User: The target is an ArsR family transcriptional regulator from Candidatus Woesearchaeota: MYIDMMSDLNLFKALGEETKHKILQVLSDGERCACEIPSKIDRTQSNTSMHLAKLLEWGIIKFRRDGKKILYSIKDNRVNALFKVLKVKK
The starting design is an 87-residue minibinder: EELSEEEAERAIAAYAERLGPEVRDLVREWLREYGLEGGVRAVTLVLIVRAKSREERERVKAAYVEFVRRYRRGDKRAISAFIRALQ

Backbone model:
Amino acid sequence: MYIDMMSDLNLFKALGEETKHKILQVLSDGERCACEIPSKIDRTQSNTSMHLAKLLEWGIIKFRRDGKKILYSIKDNRVNALFKVLKVKK
Amino acid sequence: EELSEEEAERAIAAYAERLGPEVRDLVREWLREYGLEGGVRAVTLVLIVRAKSREERERVKAAYVEFVRRYRRGDKRAISAFIRALQ
Repeated sequence: MYIDMMSDLNLFKALGEETKHKILQVLSDGERCACEIPSKIDRTQSNTSMHLAKLLEWGIIKFRRDGKKILYSIKDNRVNALFKVLKVKK
Repeated sequence: EELSEEEAERAIAAYAERLGPEVRDLVREWLREYGLEGGVRAVTLVLIVRAKSREERERVKAAYVEFVRRYRRGDKRAISAFIRALQ
């Protein structure tokens, strides 16, 4: 119960913060290498890494290693459902 | 206004329809899967993403927090208050 509300509030913070929102939008299109994300969101690698760390801490995204690469993806499936709705203009 | 659980779910679904058919469908899905809190969460997320200012986002977040607090205490007026706070 309390944990559920904190998870919701963290997701609200992430979606309301420009850089985190852009990261989640990019990842809603699929798994991405850490190396690709900064250019896709027009931010520095340092700035991007800081936001990725917070999203990981909040449990919104996850990562896996593929050789030397770190690949990020959405962990919270509600994010995928949300961006699907928001991409459809009507 | 005091609403039963069933009436509250219909009220939030009706509100979602004003936001668009895709939002209505998302809200109906989350109502089915997570109950009333799920439907309210879906509306809140859509409004936060669509908000044009920090003030609007804060107002929507506050309405959500107040809804959860009232709903979990059994307050049958929680959903009506939530919808009113969004206007």
Where do they meet?

Expert: Binder helices 2, 3 and 4 lie against a mostly helical site on the target. It includes the hydrophobic F12, L15, L82, V85 and L86, along with the charged D8 and R78. All structures and binding effects here are computed, and none are measured. Each candidate changes the template, meaning the best binder so far, and is compared with it.

User: What does I48->W do in helix 3?

Expert: The modelled interaction gets weaker. The binder's I48 rests against the target's F12 and L15, whereas the tryptophan candidate has no reliable placement on the target. The large indole may not fit there. The starting design remains the template.

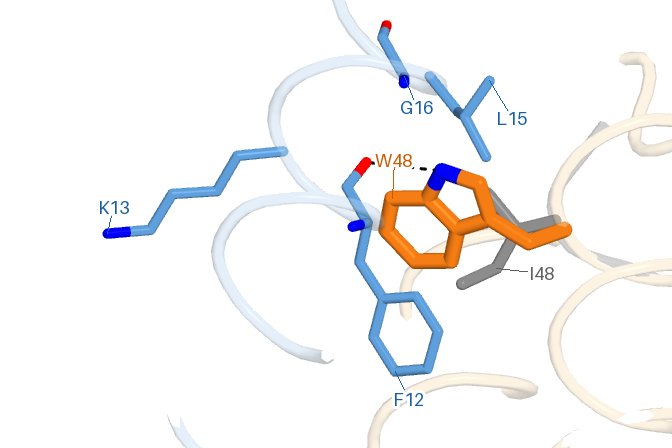
I48->W near the target's F12, K13, L15 and G16, with the old side chain gray, the new one orange and target residues blue. In every panel, a dashed line is a polar contact in that particular model; the discussion ignores those that don't recur across predictions.

User: And R41->L, in the same helix?

Expert: The modelled interface improves greatly. Arginine forms a salt bridge with the target's D8, but also sits near the like-charged R78. Leucine gives up the bridge and packs against the target's D8, F12 and R78, so relief of repulsion and added nonpolar contact probably outweigh the loss. Elsewhere, binder W30 reaches target A81, and binder R72 loses its hydrogen bond to the backbone of target M1. This becomes the template.

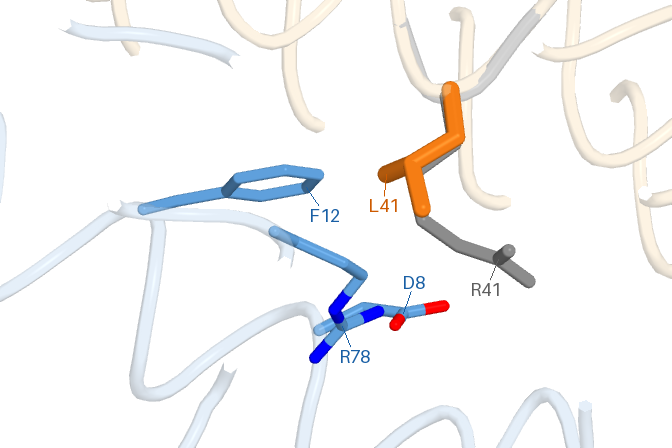
R41->L beside the target's D8, F12 and R78.

User: What about Y34->K, L41->G, V49->L and K61->I together?

Expert: They are predicted to be strongly deleterious. In the template, Y34 touches the target's M1, L41 its D8, F12 and R78, V49 its L15, H21 and L86, and K61 its F12. The candidate's binding position is too uncertain to describe new contacts. Glycine removes the leucine side chain and tends to loosen helices, making it a suspect, but the four effects cannot be separated.

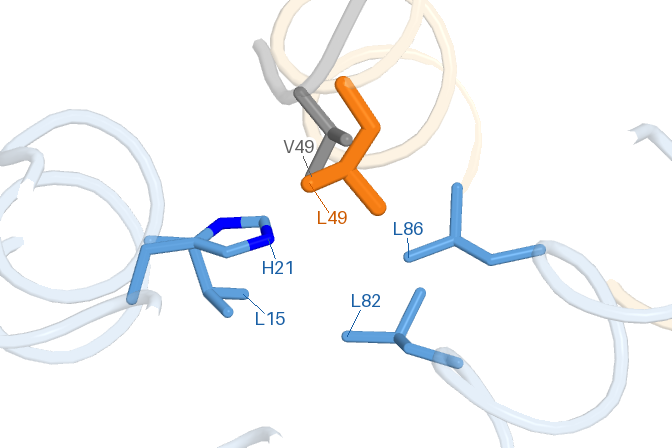
V49->L among the target's L15, H21, L82 and L86.

User: How does I48->E fare?

Expert: The modelled interaction gets much weaker. Glutamate still lies against the target's F12, as isoleucine does, but holding a carboxylate beside that nonpolar ring probably costs it favorable contact with water. Binder E22 gains target V88, while binder W30 and L41 lose target A81 and R78, respectively. I48 stays.

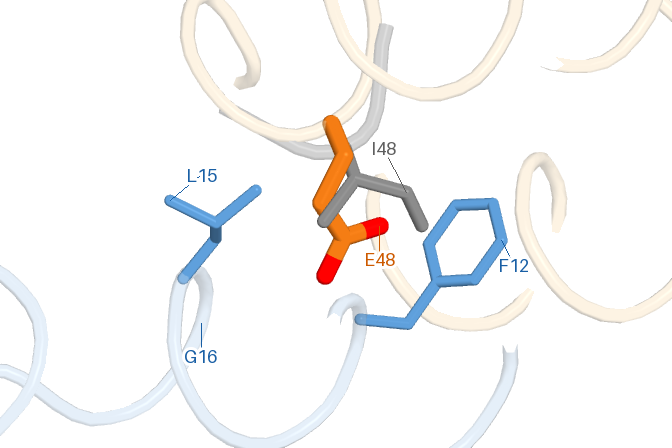
I48->E near the target's F12, L15 and G16.

User: What happens with V23->Y in helix 2?

Expert: It is predicted to destabilize the complex. Valine only grazes the target's V85, while tyrosine packs on both V85 and K89, and binder I48 picks up target L15. These added contacts do not explain the decline. The template keeps V23.

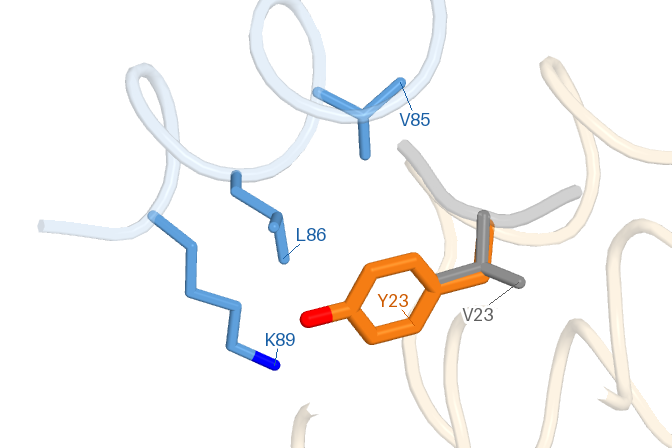
V23->Y near the target's V85, L86 and K89.

User: Suppose we combine E22->R, L26->M, E37->L and I48->A?

Expert: The modelled interface deteriorates sharply. In helix 2, R22 keeps the contact with target V85 and adds a hydrogen bond to the backbone of K84, while M26 adds target L82 to leucine's A81 and V85. In helix 3, L37 trades glutamate's packing on target I3 for a faint touch on M1, and A48 still meets target F12 with a much smaller side chain. Thinner packing could contribute, but no single change can be blamed, and none is kept.

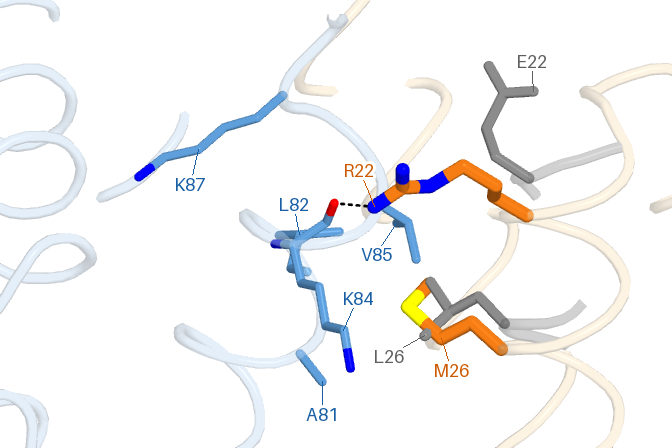
L26->M and E22->R near the target's A81, L82, K84 and V85.

User: Does Y15->L in the binder's helix 1 matter?

Expert: It is predicted to be neutral. Neither side chain makes lasting contact with the target, which is consistent with the lack of effect. The template stays as it is.

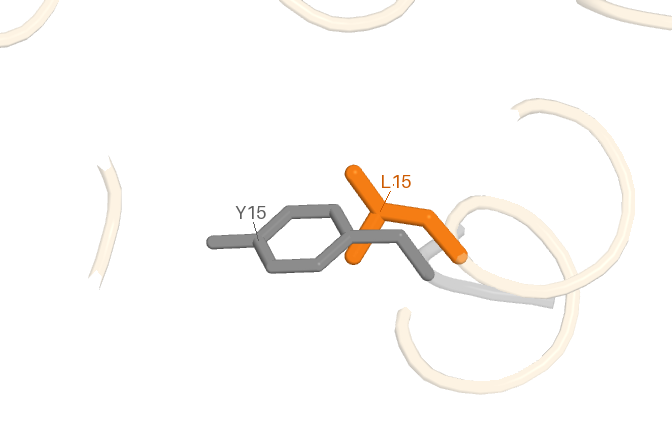
Y15->L, with no target residue close enough to be drawn.

User: What does I48->Q give?

Expert: A much weaker modelled interaction. Glutamine keeps isoleucine's contact with target F12 and adds a hydrogen bond to its backbone, while binder W30 loses target A81. Since uncharged glutamine suffers as glutamate does, charge alone is unlikely to be the problem. Together with the tryptophan result, this suggests that the position suits a compact nonpolar side chain, and I48 remains.

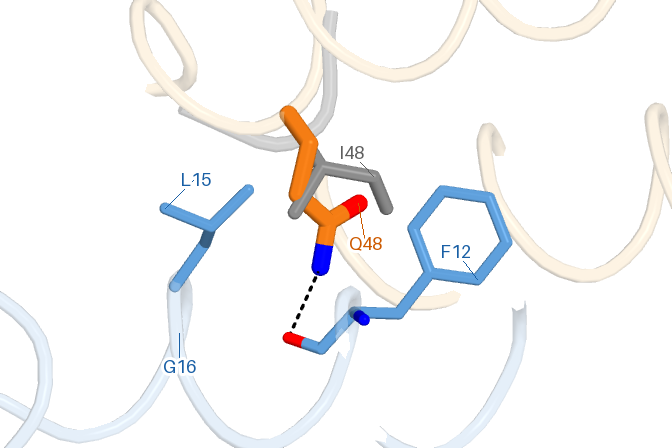
I48->Q beside the target's F12, L15 and G16.

User: And E22->M on its own?

Expert: That is predicted to destabilize the complex considerably. Both glutamate and methionine lie against the target's V85, so the contacts offer no explanation. A hydrophobic neighbor evidently does not guarantee that a more hydrophobic residue helps. E22 is retained.

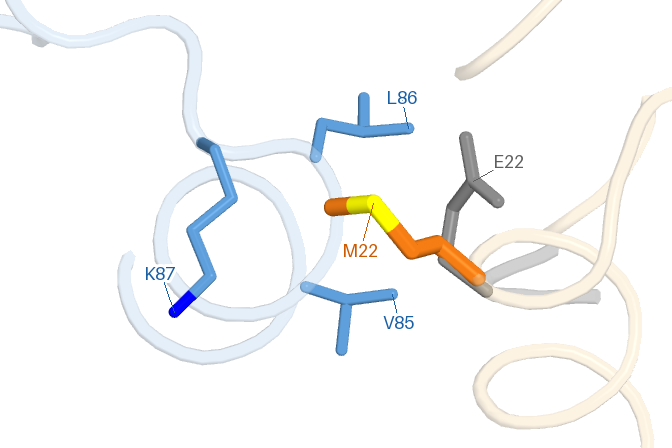
E22->M near the target's V85, L86 and K87.

User: How about W30->F in helix 2?

Expert: The modelled interaction gets stronger. Phenylalanine keeps tryptophan's packing on the target's R78 and A81, while binder L26 gains target L82 and binder Y34 gains target R78. The smaller ring may let helix 2 settle more snugly. F30 joins L41 in the template.

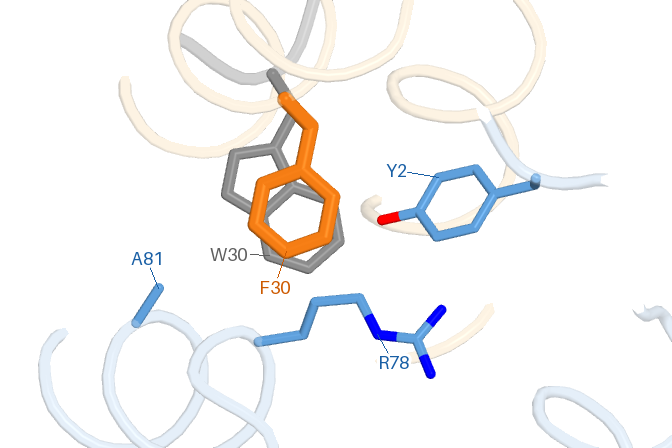
W30->F near the target's Y2, R78 and A81.

User: What is the effect of K61->M in helix 4?

Expert: The modelled interface is essentially unchanged. Lysine packs on the target's L9 and F12, and methionine on its F12 and K13. Both offer a long, flexible chain to the ring, which suggests that the charge matters little. The template keeps K61.

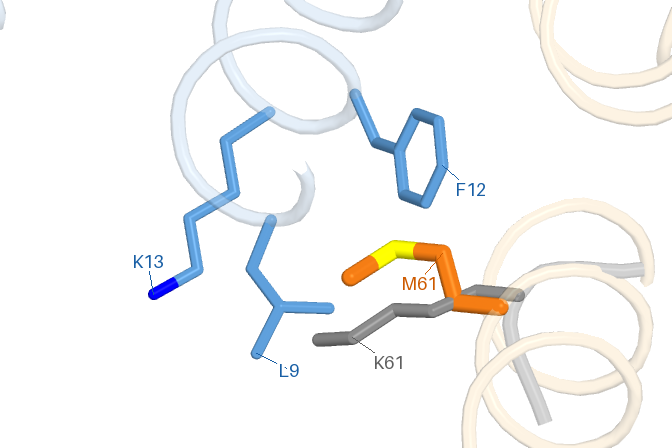
K61->M beside the target's L9, F12 and K13.

User: What if E29->F, G35->L, L41->Y and K61->I come together?

Expert: The combination is predicted to be highly deleterious. F29 turns a slight touch on target A81 into packing, and loop position 35 stays off the interface. Y41 keeps leucine's partners and adds a hydrogen bond to target R78, while I61 holds target F12 but loses L9. Binder R72 gains target Y2 and a hydrogen bond to the backbone of I3, and binder Y34 loses target R78. Crowding at 41 or strain from replacing a loop glycine is possible, but neither is isolated. The template stands.

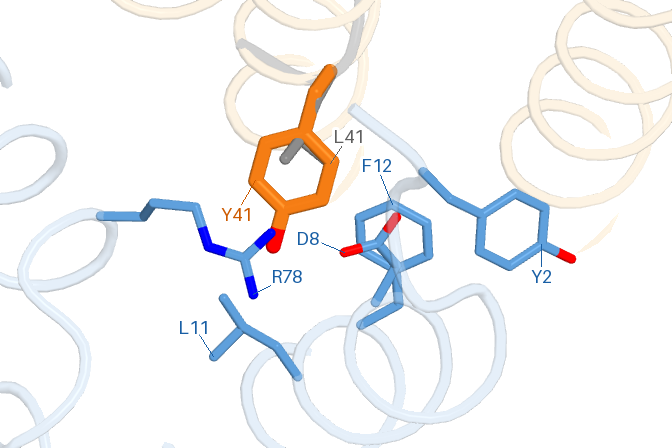
L41->Y among the target's Y2, D8, L11, F12 and R78.

User: And F30->L with L41->A, R57->K and R72->D?

Expert: The modelled interaction gets far weaker. In the template, F30 covers the target's R78 and A81, L41 its D8, F12 and R78, and R57 its G16, while R72 brushes its D4. No dependable arrangement emerges for the candidate. Shrinking both residues over target R78 may leave a gap, and the new aspartate could repel target D4, but these are guesses about a joint effect. Nothing carries forward.

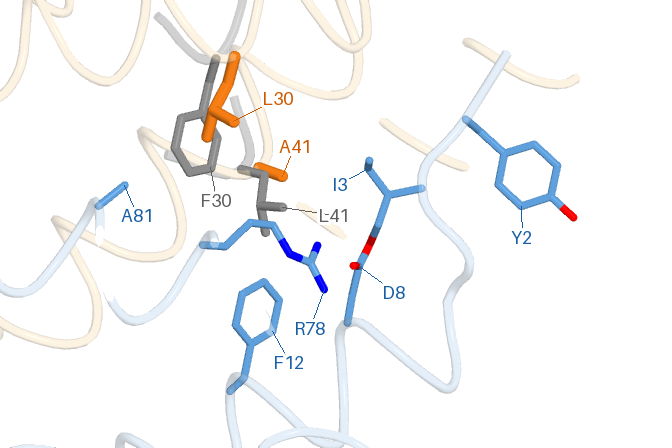
L41->A and F30->L near the target's D8, F12, R78 and A81.

User: What does L26->P do?

Expert: The modelled interface deteriorates badly. Leucine spans the target's A81, L82 and V85, whereas proline reaches only V85. Proline also lacks the backbone NH that a helix uses for hydrogen bonding, so it may distort helix 2. In keeping with a wider shift, binder E22, L41 and L45 lose target V85, D8 and L82, respectively. Target K89 gains a salt bridge with binder D25 but also lies near the like-charged binder R24. L26 stays.

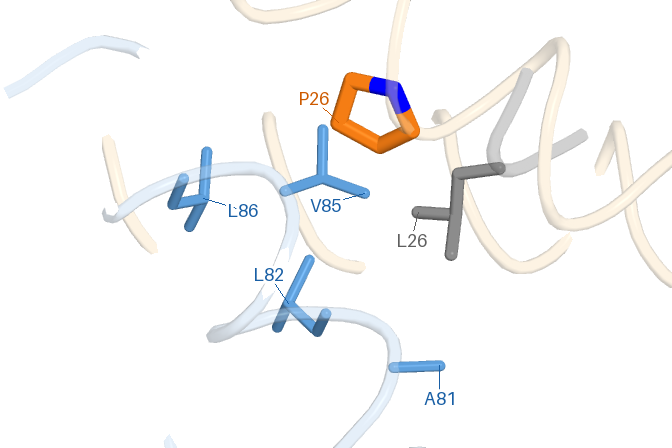
L26->P near the target's A81, L82, V85 and L86.

User: How do Y34->N, A42->V, L45->A and I48->V fare as a group?

Expert: They are predicted to be beneficial. N34 gives up tyrosine's contact with target R78. In helix 3, V42 reaches target L82, where alanine has no steady contact, and A45 keeps target F12 and L82 while releasing L11. V48 packs on target F12, which I48 only skims in the template. Binder E29 also gains a salt bridge with target K84, and binder V65 replaces K61 against target L9. Redistributing bulk may seat helix 3 better, though the gain belongs to the group. All four enter the template.

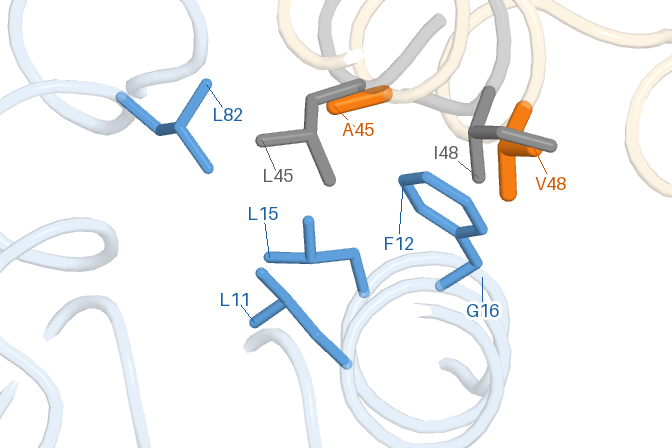
L45->A and I48->V near the target's L11, F12, L15, G16 and L82.

User: What about Y64->W in helix 4?

Expert: This is predicted to destabilize the complex. Tyrosine packs on the target's D8 and F12 and hydrogen-bonds to D8. Tryptophan keeps the packing and adds target L9, but loses the hydrogen bond, which is probably worth more than the extra surface. Y64 remains.

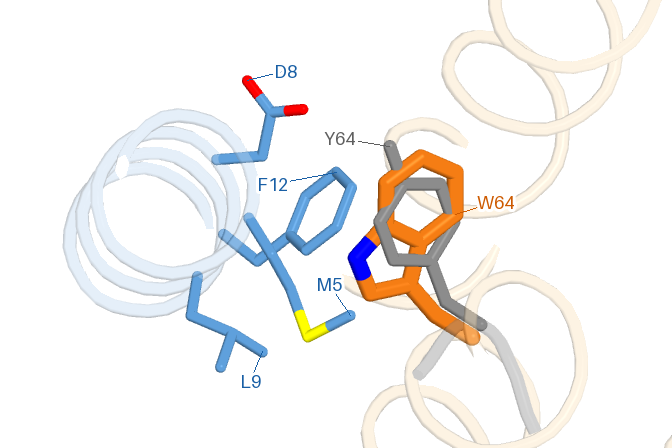
Y64->W beside the target's M5, D8, L9 and F12.

User: And A45->L, restoring the original residue?

Expert: The modelled interaction gets much weaker. Leucine adds target L11 to alanine's F12 and L82, but binder L26 and V42 both lose target L82, and the salt bridge from binder E29 to target K84 disappears. The larger side chain seems to prop the surfaces apart. This isolates the value of A45 in the present template, although it may depend on neighbors such as V42. Alanine stays.

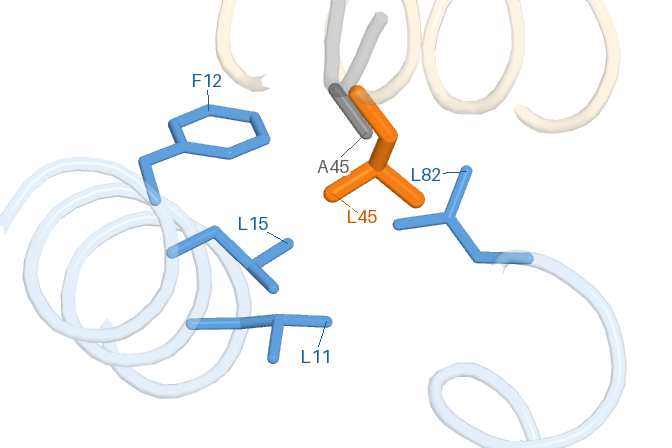
A45->L among the target's L11, F12, L15 and L82.

User: Which design is best overall?

Expert: It carries W30->F, Y34->N, R41->L, A42->V, L45->A and I48->V: EELSEEEAERAIAAYAERLGPEVRDLVREFLRENGLEGGVLVVTAVLVVRAKSREERERVKAAYVEFVRRYRRGDKRAISAFIRALQ
Its modelled interaction is much stronger than that of the starting design, and its interface is predicted with confidence.

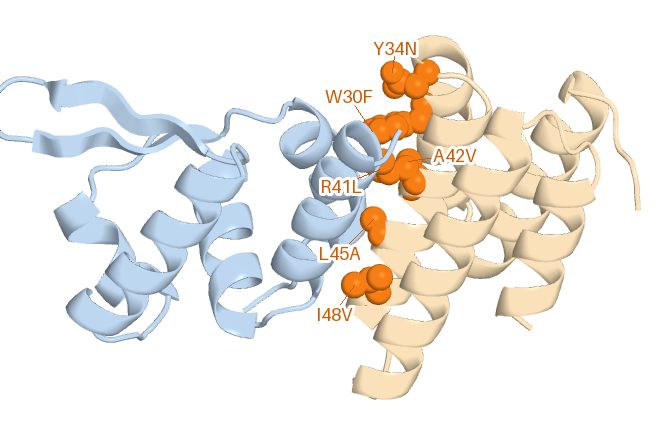
The whole final complex, with the target pale blue, the binder pale orange and the side chains that differ from the start as orange spheres.

User: So what does this target want from a binder?

Expert: The predictions favor closely fitted, mostly nonpolar packing around the target's F12 and L82. On binder helix 3, that means leucine at 41, a small alanine at 45 alongside V42, and a compact branched residue at 48. T44 also meets target F12, while V46 and V49 extend the packing to target L86.

On helix 2, they favor phenylalanine at 30 against target R78 and A81, leucine at 26 across target A81, L82 and V85, and glutamate at 22. Binder E29 adds a salt bridge to target K84. On helix 4, tyrosine at 64 supplies a hydrogen bond to target D8, V65 and V68 cover target M5, and position 61 accepts lysine or methionine.

The predictions disfavor arginine at 41, polar or very bulky residues at 48, proline at 26 and methionine at 22. They also argue against enlarging 23, 45 or 64 just to add contacts, since each larger residue tried there touches more of the target yet weakens the modelled interaction.